The target was an SRCR domain-containing protein from Pseudobdellovibrionaceae.

Target sequence: MKFIFTVLILYVGVYAQATYIDRAAYLLTKTGTMKTTLTLKDCGGIEQSQWLDCQSGDCKALVFDNAATCDTWDCKAVTAMNPQWCMSKDCKALVQRDPYQCESQNCKAIVGQSSDSCADHECVTLVETGSLSCE

Starting nanobody, numbered sequentially along the chain: QVQLQESGGGLVEAGGSLRLSCLGSGLTVSTFLMGWFRQAPGKEREFVASISSGDGSTNYADSVKGRFTISRDNAKNTVYLQMSSLKPEDTAVYYCAGSNEYVPGVWGQGTQVTVSS

Predicted structure:
Amino acid sequence: MKFIFTVLILYVGVYAQATYIDRAAYLLTKTGTMKTTLTLKDCGGIEQSQWLDCQSGDCKALVFDNAATCDTWDCKAVTAMNPQWCMSKDCKALVQRDPYQCESQNCKAIVGQSSDSCADHECVTLVETGSLSCE
Amino acid sequence: QVQLQESGGGLVEAGGSLRLSCLGSGLTVSTFLMGWFRQAPGKEREFVASISSGDGSTNYADSVKGRFTISRDNAKNTVYLQMSSLKPEDTAVYYCAGSNEYVPGVWGQGTQVTVSS
């Protein structure tokens, strides 16, 4: 029983971190300084981790966790967790987990995991619940 | 063996122009996400420009928009960075980078650009 609970906790934790980073990349493209091909039509694909619901190449790359298929360097940097590929300061901050490198207020909140710095409700929702508010 | 070789760096006066070249060896640049990055003394490497593998869509750092142009010559297997209206803050080592499905990331050796006031 303890092994089953331990595996479930680790799996959920790892999955939540991966989806949080993808959702952060989406929101920081929309409201921050990230430079990706993500659009509003990608929100559902990112939120549900469903590549068939992705419109952009960067959405598909993030959901598949395949940095090689990214169309932008920010996508590649986030997917590979390599800050040297980052195009934007928000990208470097997200990948390095350093809110002091953030350029946008939403980046500071998302990377610092504190909604106090959020500039809008969508940021508060992501930081507090880990979820995007898609249409 | 996959390699990128930069050239065209040098000393140029402010307001001047320079064209950097990135020659691909062991790869076809048209199938790669290609980019230019730069590193000034005492600073972290920063993005300058990119060109996508597919339709050739380009992106630029805000600091260089309108002054720099990335382009690709598939026949010569070369990516270019045309720099104009150069400023002293453009002084850096410029690196070419490439990536695709099989090559997660490759850097060139860098070429020095120095802009005098």

All structures and outcomes described here were computed rather than measured, with each design judged on its predicted interface.

The first trial combined L33I in CDR1 with G98L in CDR3 and ranked far lower than the starting design. Binder Leu33 had rested against Asp71, Thr72 and Trp73 of the target, while binder Gly98 only grazed Trp73. The variant could not be placed on the target with confidence. Branching close to the backbone at 33 or added bulk at 98 may have crowded the tryptophan, but the two effects could not be separated.

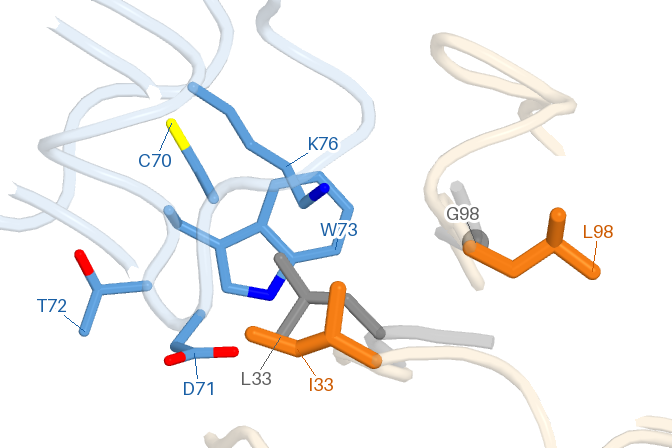
L33I and G98L near target Asp71, Thr72 and Trp73, with old side chains in gray, new ones in orange and target residues in blue. In every panel, a dashed line is a polar contact in that particular model; a bond that most other predictions lack is treated as absent in the text.

Trial 2 paired L33M with S99F in CDR3, and the design ranked higher. Binder Met33 kept only the contact with target Trp73. Binder Phe99 gave up the serine's hydrogen bond to target Lys76 but still lay against Lys76 and Trp73, whose aliphatic stem and indole ring are plausible partners for an aromatic side chain. Elsewhere, binder Ser50 gained contact with Trp73, and binder Lys65 no longer sat near the like-charged target Lys35, although binder Ala97 and Trp107 each lost some packing. Neither substitution could be credited alone, and both were carried forward in the running best.

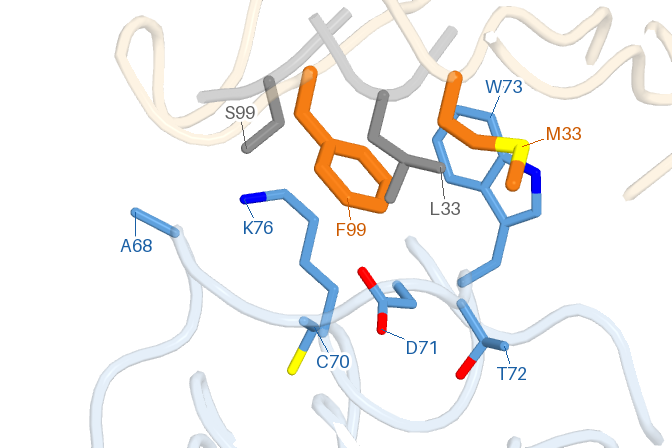
S99F and L33M with target Thr72, Trp73 and Lys76.

With A97D and G105Y, both in CDR3, trial 3 ranked about level with the running best, and neither was kept. Binder Ala97 and Gly105 had been at the margin of the interface. Their replacements both packed against target Trp73, and Tyr105 also packed against and hydrogen-bonded to target Trp85. The binder's Phe99 reached target Cys70, and its Glu101 formed a backbone hydrogen bond with target Ala68. However, binder Ser50 lost Trp73 and binder Trp107 lost Trp85, which may have offset the gains.

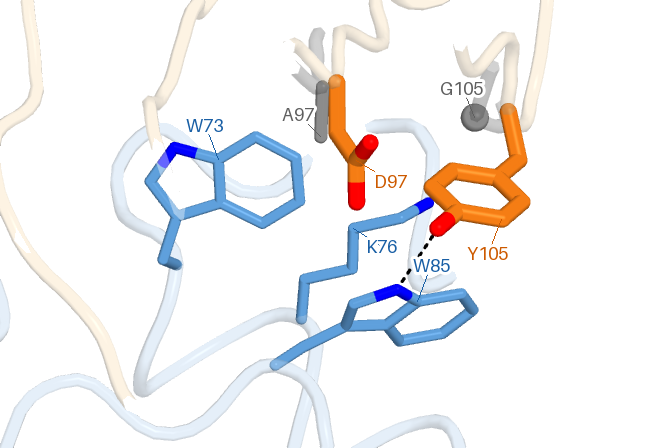
G105Y and A97D with target Trp73, Lys76 and Trp85.

The single CDR3 substitution N100I, in trial 4, ranked far lower. Binder Asn100 had made only glancing contact with target Ala68, yet the isoleucine variant had no reliable predicted placement. The contacts did not explain this. Asparagine can adopt backbone angles that are difficult for isoleucine, so it may have been supporting the shape of the loop.

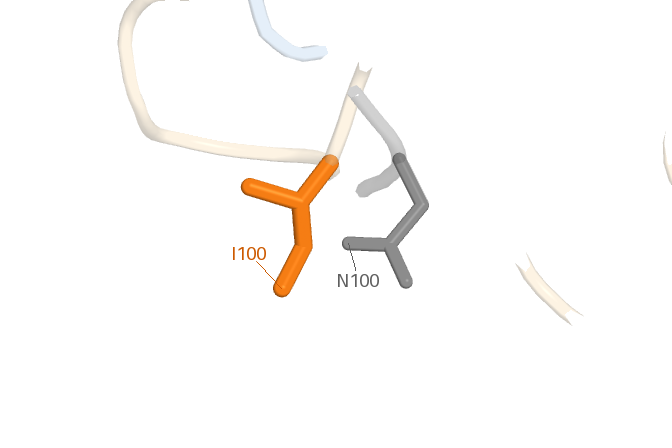
N100I laid onto the earlier design's pose, with no target residue close enough to be drawn.

Trial 5 introduced N59D in CDR2 and E101R in CDR3, which together ranked higher. Binder Asp59 lay against target Met87 just as the asparagine had, and binder Arg101, like the glutamate before it, only brushed target Ala68. The altered charges may have suited the wider surface of the target, but the contacts revealed no cause and did not show which substitution mattered. Both entered the running best.

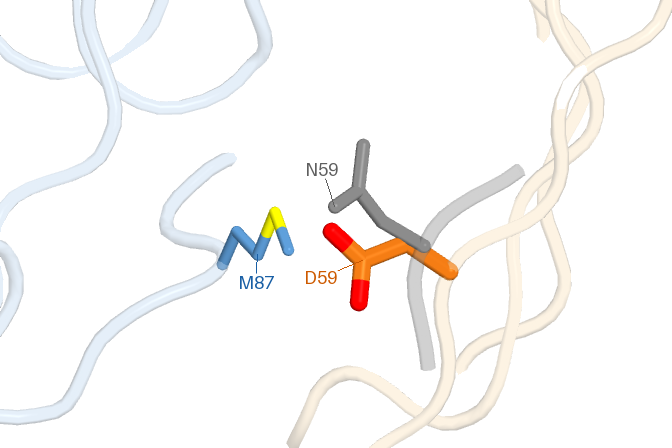
N59D beside target Met87.

Two CDR2 substitutions, S50R and D59Y, ranked far lower in trial 6. Binder Ser50 had packed against target Trp73 and binder Asp59 against target Met87, and with both replaced the modelled complex became uncertain. Each new side chain was much larger than the old one, so crowding at either site was possible.

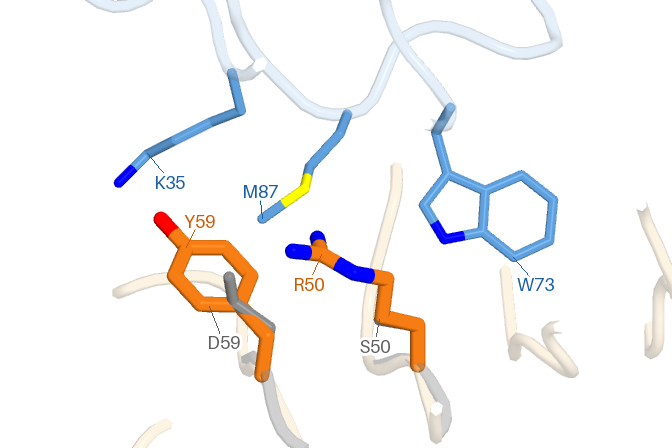
S50R and D59Y laid onto the earlier design's pose, with target Lys35, Trp73 and Met87.

In trial 7, F99W left the ranking essentially unchanged. Binder Phe99 had contacted target Thr72, Trp73 and Lys76, and the larger indole extended this patch to Cys70, Asp71 and Trp85. Binder Ala97 also gained packing against Trp85, and binder Asp62 was no longer close to the like-charged target Glu103. The site therefore accommodated a larger ring, but the broader contact brought no clear benefit, and Phe99 stayed.

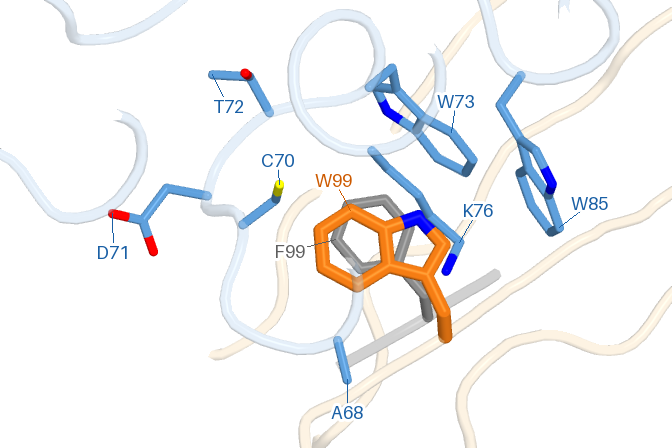
F99W with target Cys70, Asp71, Thr72, Trp73, Lys76 and Trp85.

Trial 8 tested D59F alone, and it ranked lower than the running best. Binder Phe59 packed against target Met87, as the aspartate had, and found no new partner. Aromatic rings often pair well with methionine, but this bulky, rigid one may have fitted poorly against the target loop that carries Met87.

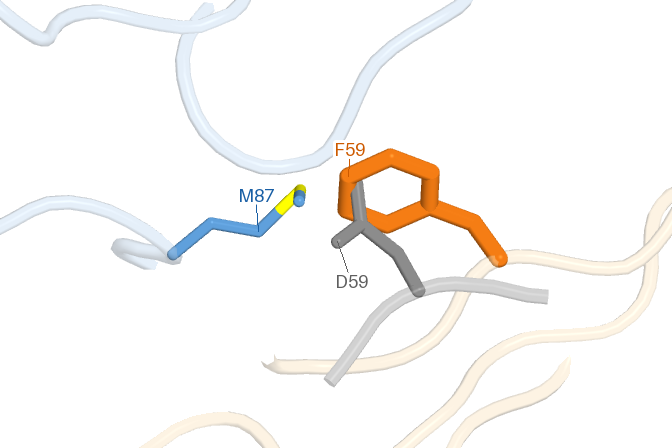
D59F beside target Met87.

A far lower ranking followed S50D and N100H in trial 9. The binder's serine had contacted target Trp73 and its asparagine had skimmed target Ala68, whereas the variant gave no trustworthy arrangement on the target. A carboxylate pressed against the indole could be costly to strip of water. Position 100 had already proved sensitive by itself, however, so either substitution could have been responsible.

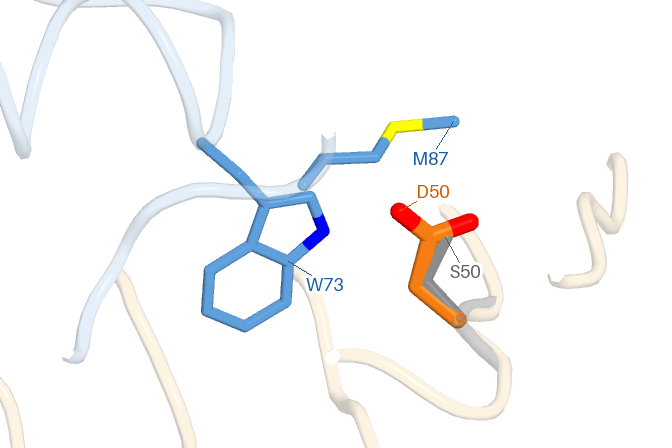
S50D laid onto the earlier design's pose, with target Trp73 and Met87.

Trial 10 changed CDR3 with F99K and R101P and ranked far lower. Binder Phe99 had covered target Thr72, Trp73 and Lys76, while binder Arg101 was peripheral, near target Ala68. No dependable complex was predicted for the variant. Lysine removed the ring and would have brought a positive charge close to Lys76, and proline may have distorted the loop, but neither explanation was tested separately.

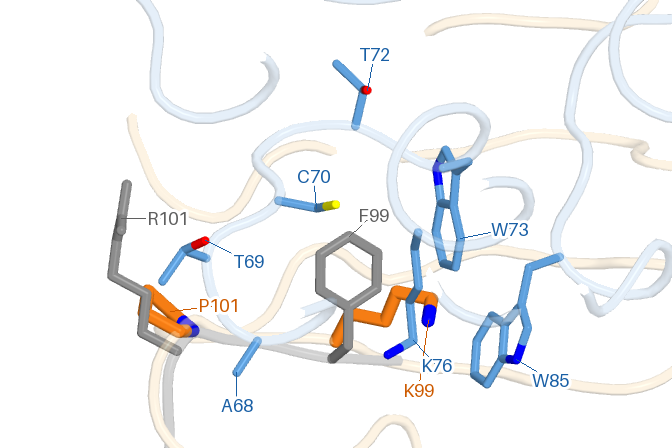
F99K and R101P laid onto the earlier design's pose, with target Ala68, Thr72, Trp73 and Lys76.

The combination of S50I and G98D in trial 11 also ranked far lower. Binder Ser50 had lain against target Trp73, and binder Gly98 had lightly touched target Trp73 and Trp85. The variant's position on the target was left unresolved. As in the earlier pairs involving 50 or 98, a very small residue beside Trp73 had been enlarged, which suggested limited room there without proving it for either position.

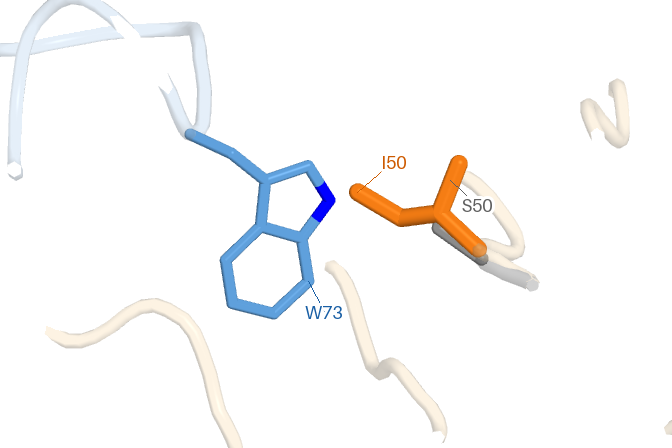
S50I laid onto the earlier design's pose, beside target Trp73.

Trial 12 combined M33L with G35P and ranked far lower. Binder Met33 had packed against target Trp73, with binder Gly35 at the fringe of the same residue. The variant adopted a different pose, in which Leu33 met target Pro83 and Val95 and Pro35 made no consistent contact. Position 35 normally lies in a β-strand of the nanobody fold, where proline, which lacks a backbone amide hydrogen, could have disturbed the surface that received Trp73.

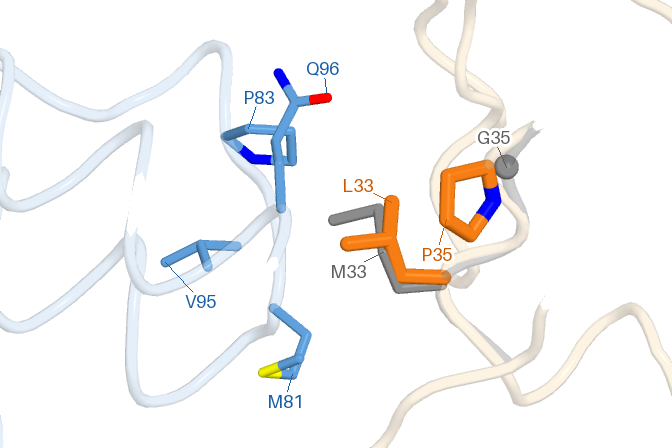
M33L and G35P, with the old binder laid onto the new pose near target Met81, Pro83, Val95 and Gln96.

In trial 13, A97V and F99Q placed the design far lower than the running best. Binder Ala97 had made slight contact with target Trp73 and Trp85, and binder Phe99 had packed against target Thr72, Trp73 and Lys76. The new complex was too uncertain to interpret. Glutamine removed the aromatic surface and valine added a branch near the tryptophans. Because the starting design had docked with serine at 99, loss of the ring was not a sufficient explanation.

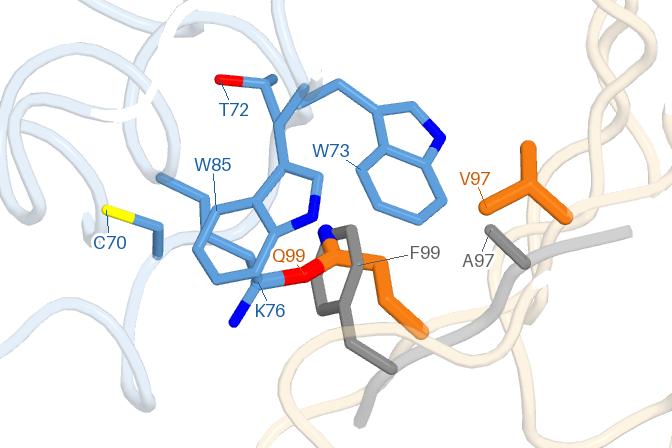
F99Q and A97V with target Thr72, Trp73, Lys76 and Trp85.

Trial 14 applied M33L by itself, and the design ranked higher, becoming the running best. Binder Met33 had contacted only target Trp73, whereas the restored leucine also reached Thr72. The binder's Phe47 gained packing against Trp73, its Ala97 gained target Trp85, and its Phe99 exchanged Thr72 for target Cys70. Binder Asp62 was also no longer near target Glu103. The less flexible leucine may have seated the neighboring side chains better. This result implicated G35P in the outcome of trial 12 and suggested that S99F had supplied the gain in trial 2.

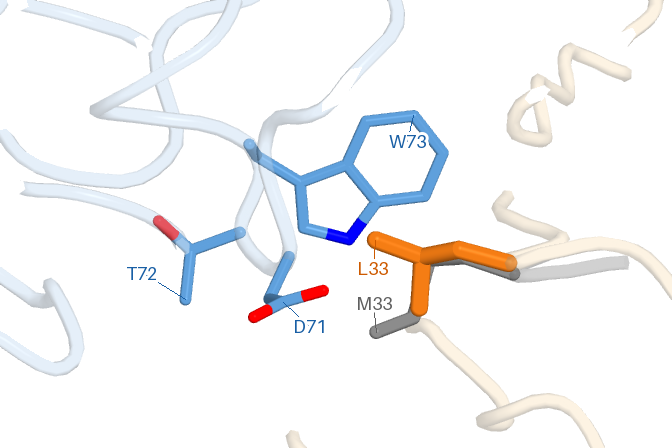
M33L with target Asp71, Thr72 and Trp73.

D59L, in trial 15, ranked about the same as the running best and was not adopted. Binder Leu59 retained the aspartate's contact with target Met87. A negative charge thus appeared unnecessary at this position, and a hydrophobic side chain was acceptable. The lower ranking of phenylalanine more likely reflected its size or shape.

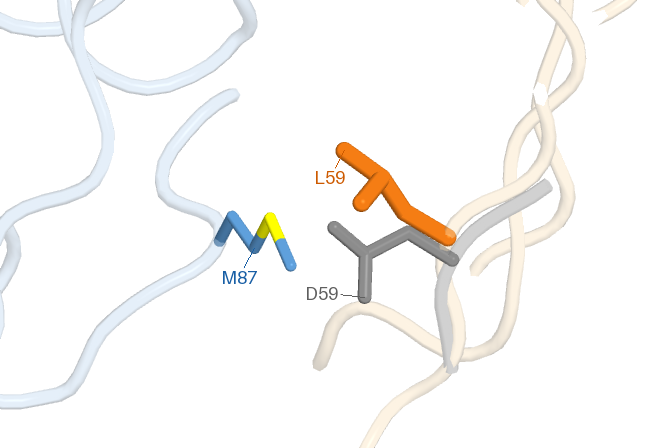
D59L beside target Met87.

Trial 16 paired D59Y with N100T and ranked far lower. The binder's Asp59 had packed against target Met87 and its Asn100 had been marginally in touch with target Ala68, but the variant could not be docked convincingly. Both an aromatic ring at 59 and a β-branched residue at 100 had been unfavorable alone, so both substitutions may have contributed.

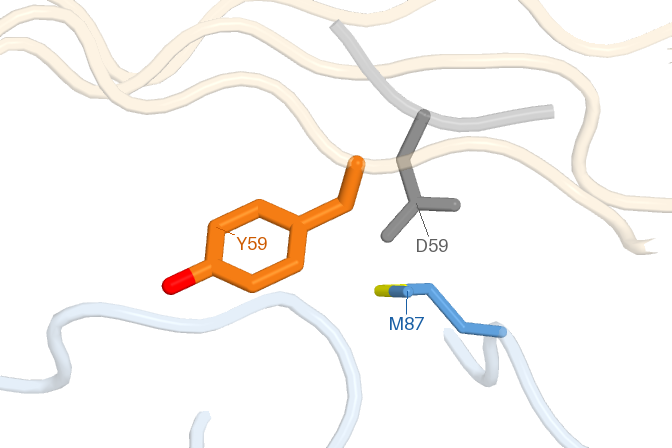
D59Y beside target Met87.

With G105M alone, trial 17 ranked far lower. Binder Gly105 had only just reached target Lys76 and Trp85, and the methionine variant yielded no credible pose. The substitution may have shifted the adjacent binder Pro104, which had formed a backbone hydrogen bond with Lys76 in the starting design. Simple bulk did not account for the result, since tyrosine had been tolerated here alongside A97D in an earlier design, and the cause remained unclear.

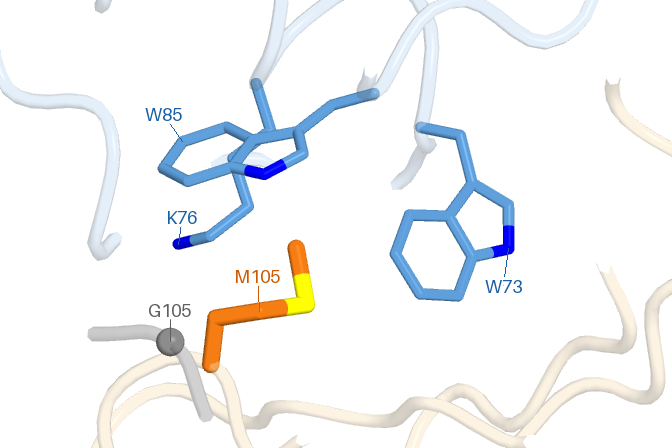
G105M with target Trp73, Lys76 and Trp85.

The overall best design came from trial 14. It carried N59D, S99F and E101R, with position 33 returned to the original leucine. It ranked far higher than the starting design, and its interface was predicted with confidence.

Final sequence: QVQLQESGGGLVEAGGSLRLSCLGSGLTVSTFLMGWFRQAPGKEREFVASISSGDGSTDYADSVKGRFTISRDNAKNTVYLQMSSLKPEDTAVYYCAGFNRYVPGVWGQGTQVTVSS

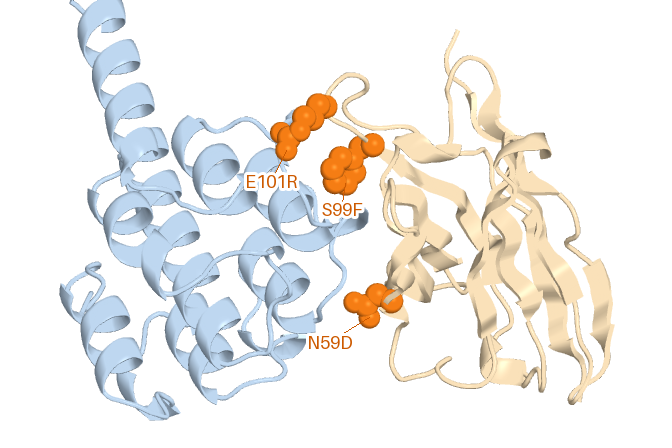
The whole final complex, with the target in pale blue, the binder in pale orange and the side chains that differ from the start as orange spheres.

The predictions favored a binder that enclosed the target's helical Trp73 and Trp85 with mostly nonpolar side chains. At binder position 99 they favored an aromatic ring: phenylalanine contacted both tryptophans as well as target Cys70 and Lys76, and tryptophan ranked similarly. Leucine was preferred to methionine at 33, against target Thr72 and Trp73. The binder's small Ser50 packed against and hydrogen-bonded to Trp73, and its Ala97 lay against Trp85. Beside target Met87, aspartate and leucine served about equally at binder position 59.

Much of the remaining interface came from binder residues that were never varied, so their roles rested on the modelled contacts alone. Framework Phe37, Phe47 and Trp107 provided aromatic packing across target Trp73, Gln84, Trp85 and Met87. Binder Glu44 hydrogen-bonded to target Gln96, while binder Arg45 packed against Gln84 and made a backbone hydrogen bond with target Lys92. Binder Pro104 made a similar bond with Lys76.

The predictions also favored keeping the binder's Gly35, Asn100 and Gly105, although these had little direct contact with the target. The clearest changes to avoid were proline at 35, phenylalanine at 59, isoleucine at 100 and methionine at 105. Larger residues at 50 or 98, tyrosine at 59 and lysine or glutamine at 99 appeared only in pairs that ranked far lower, so the case against each was less certain.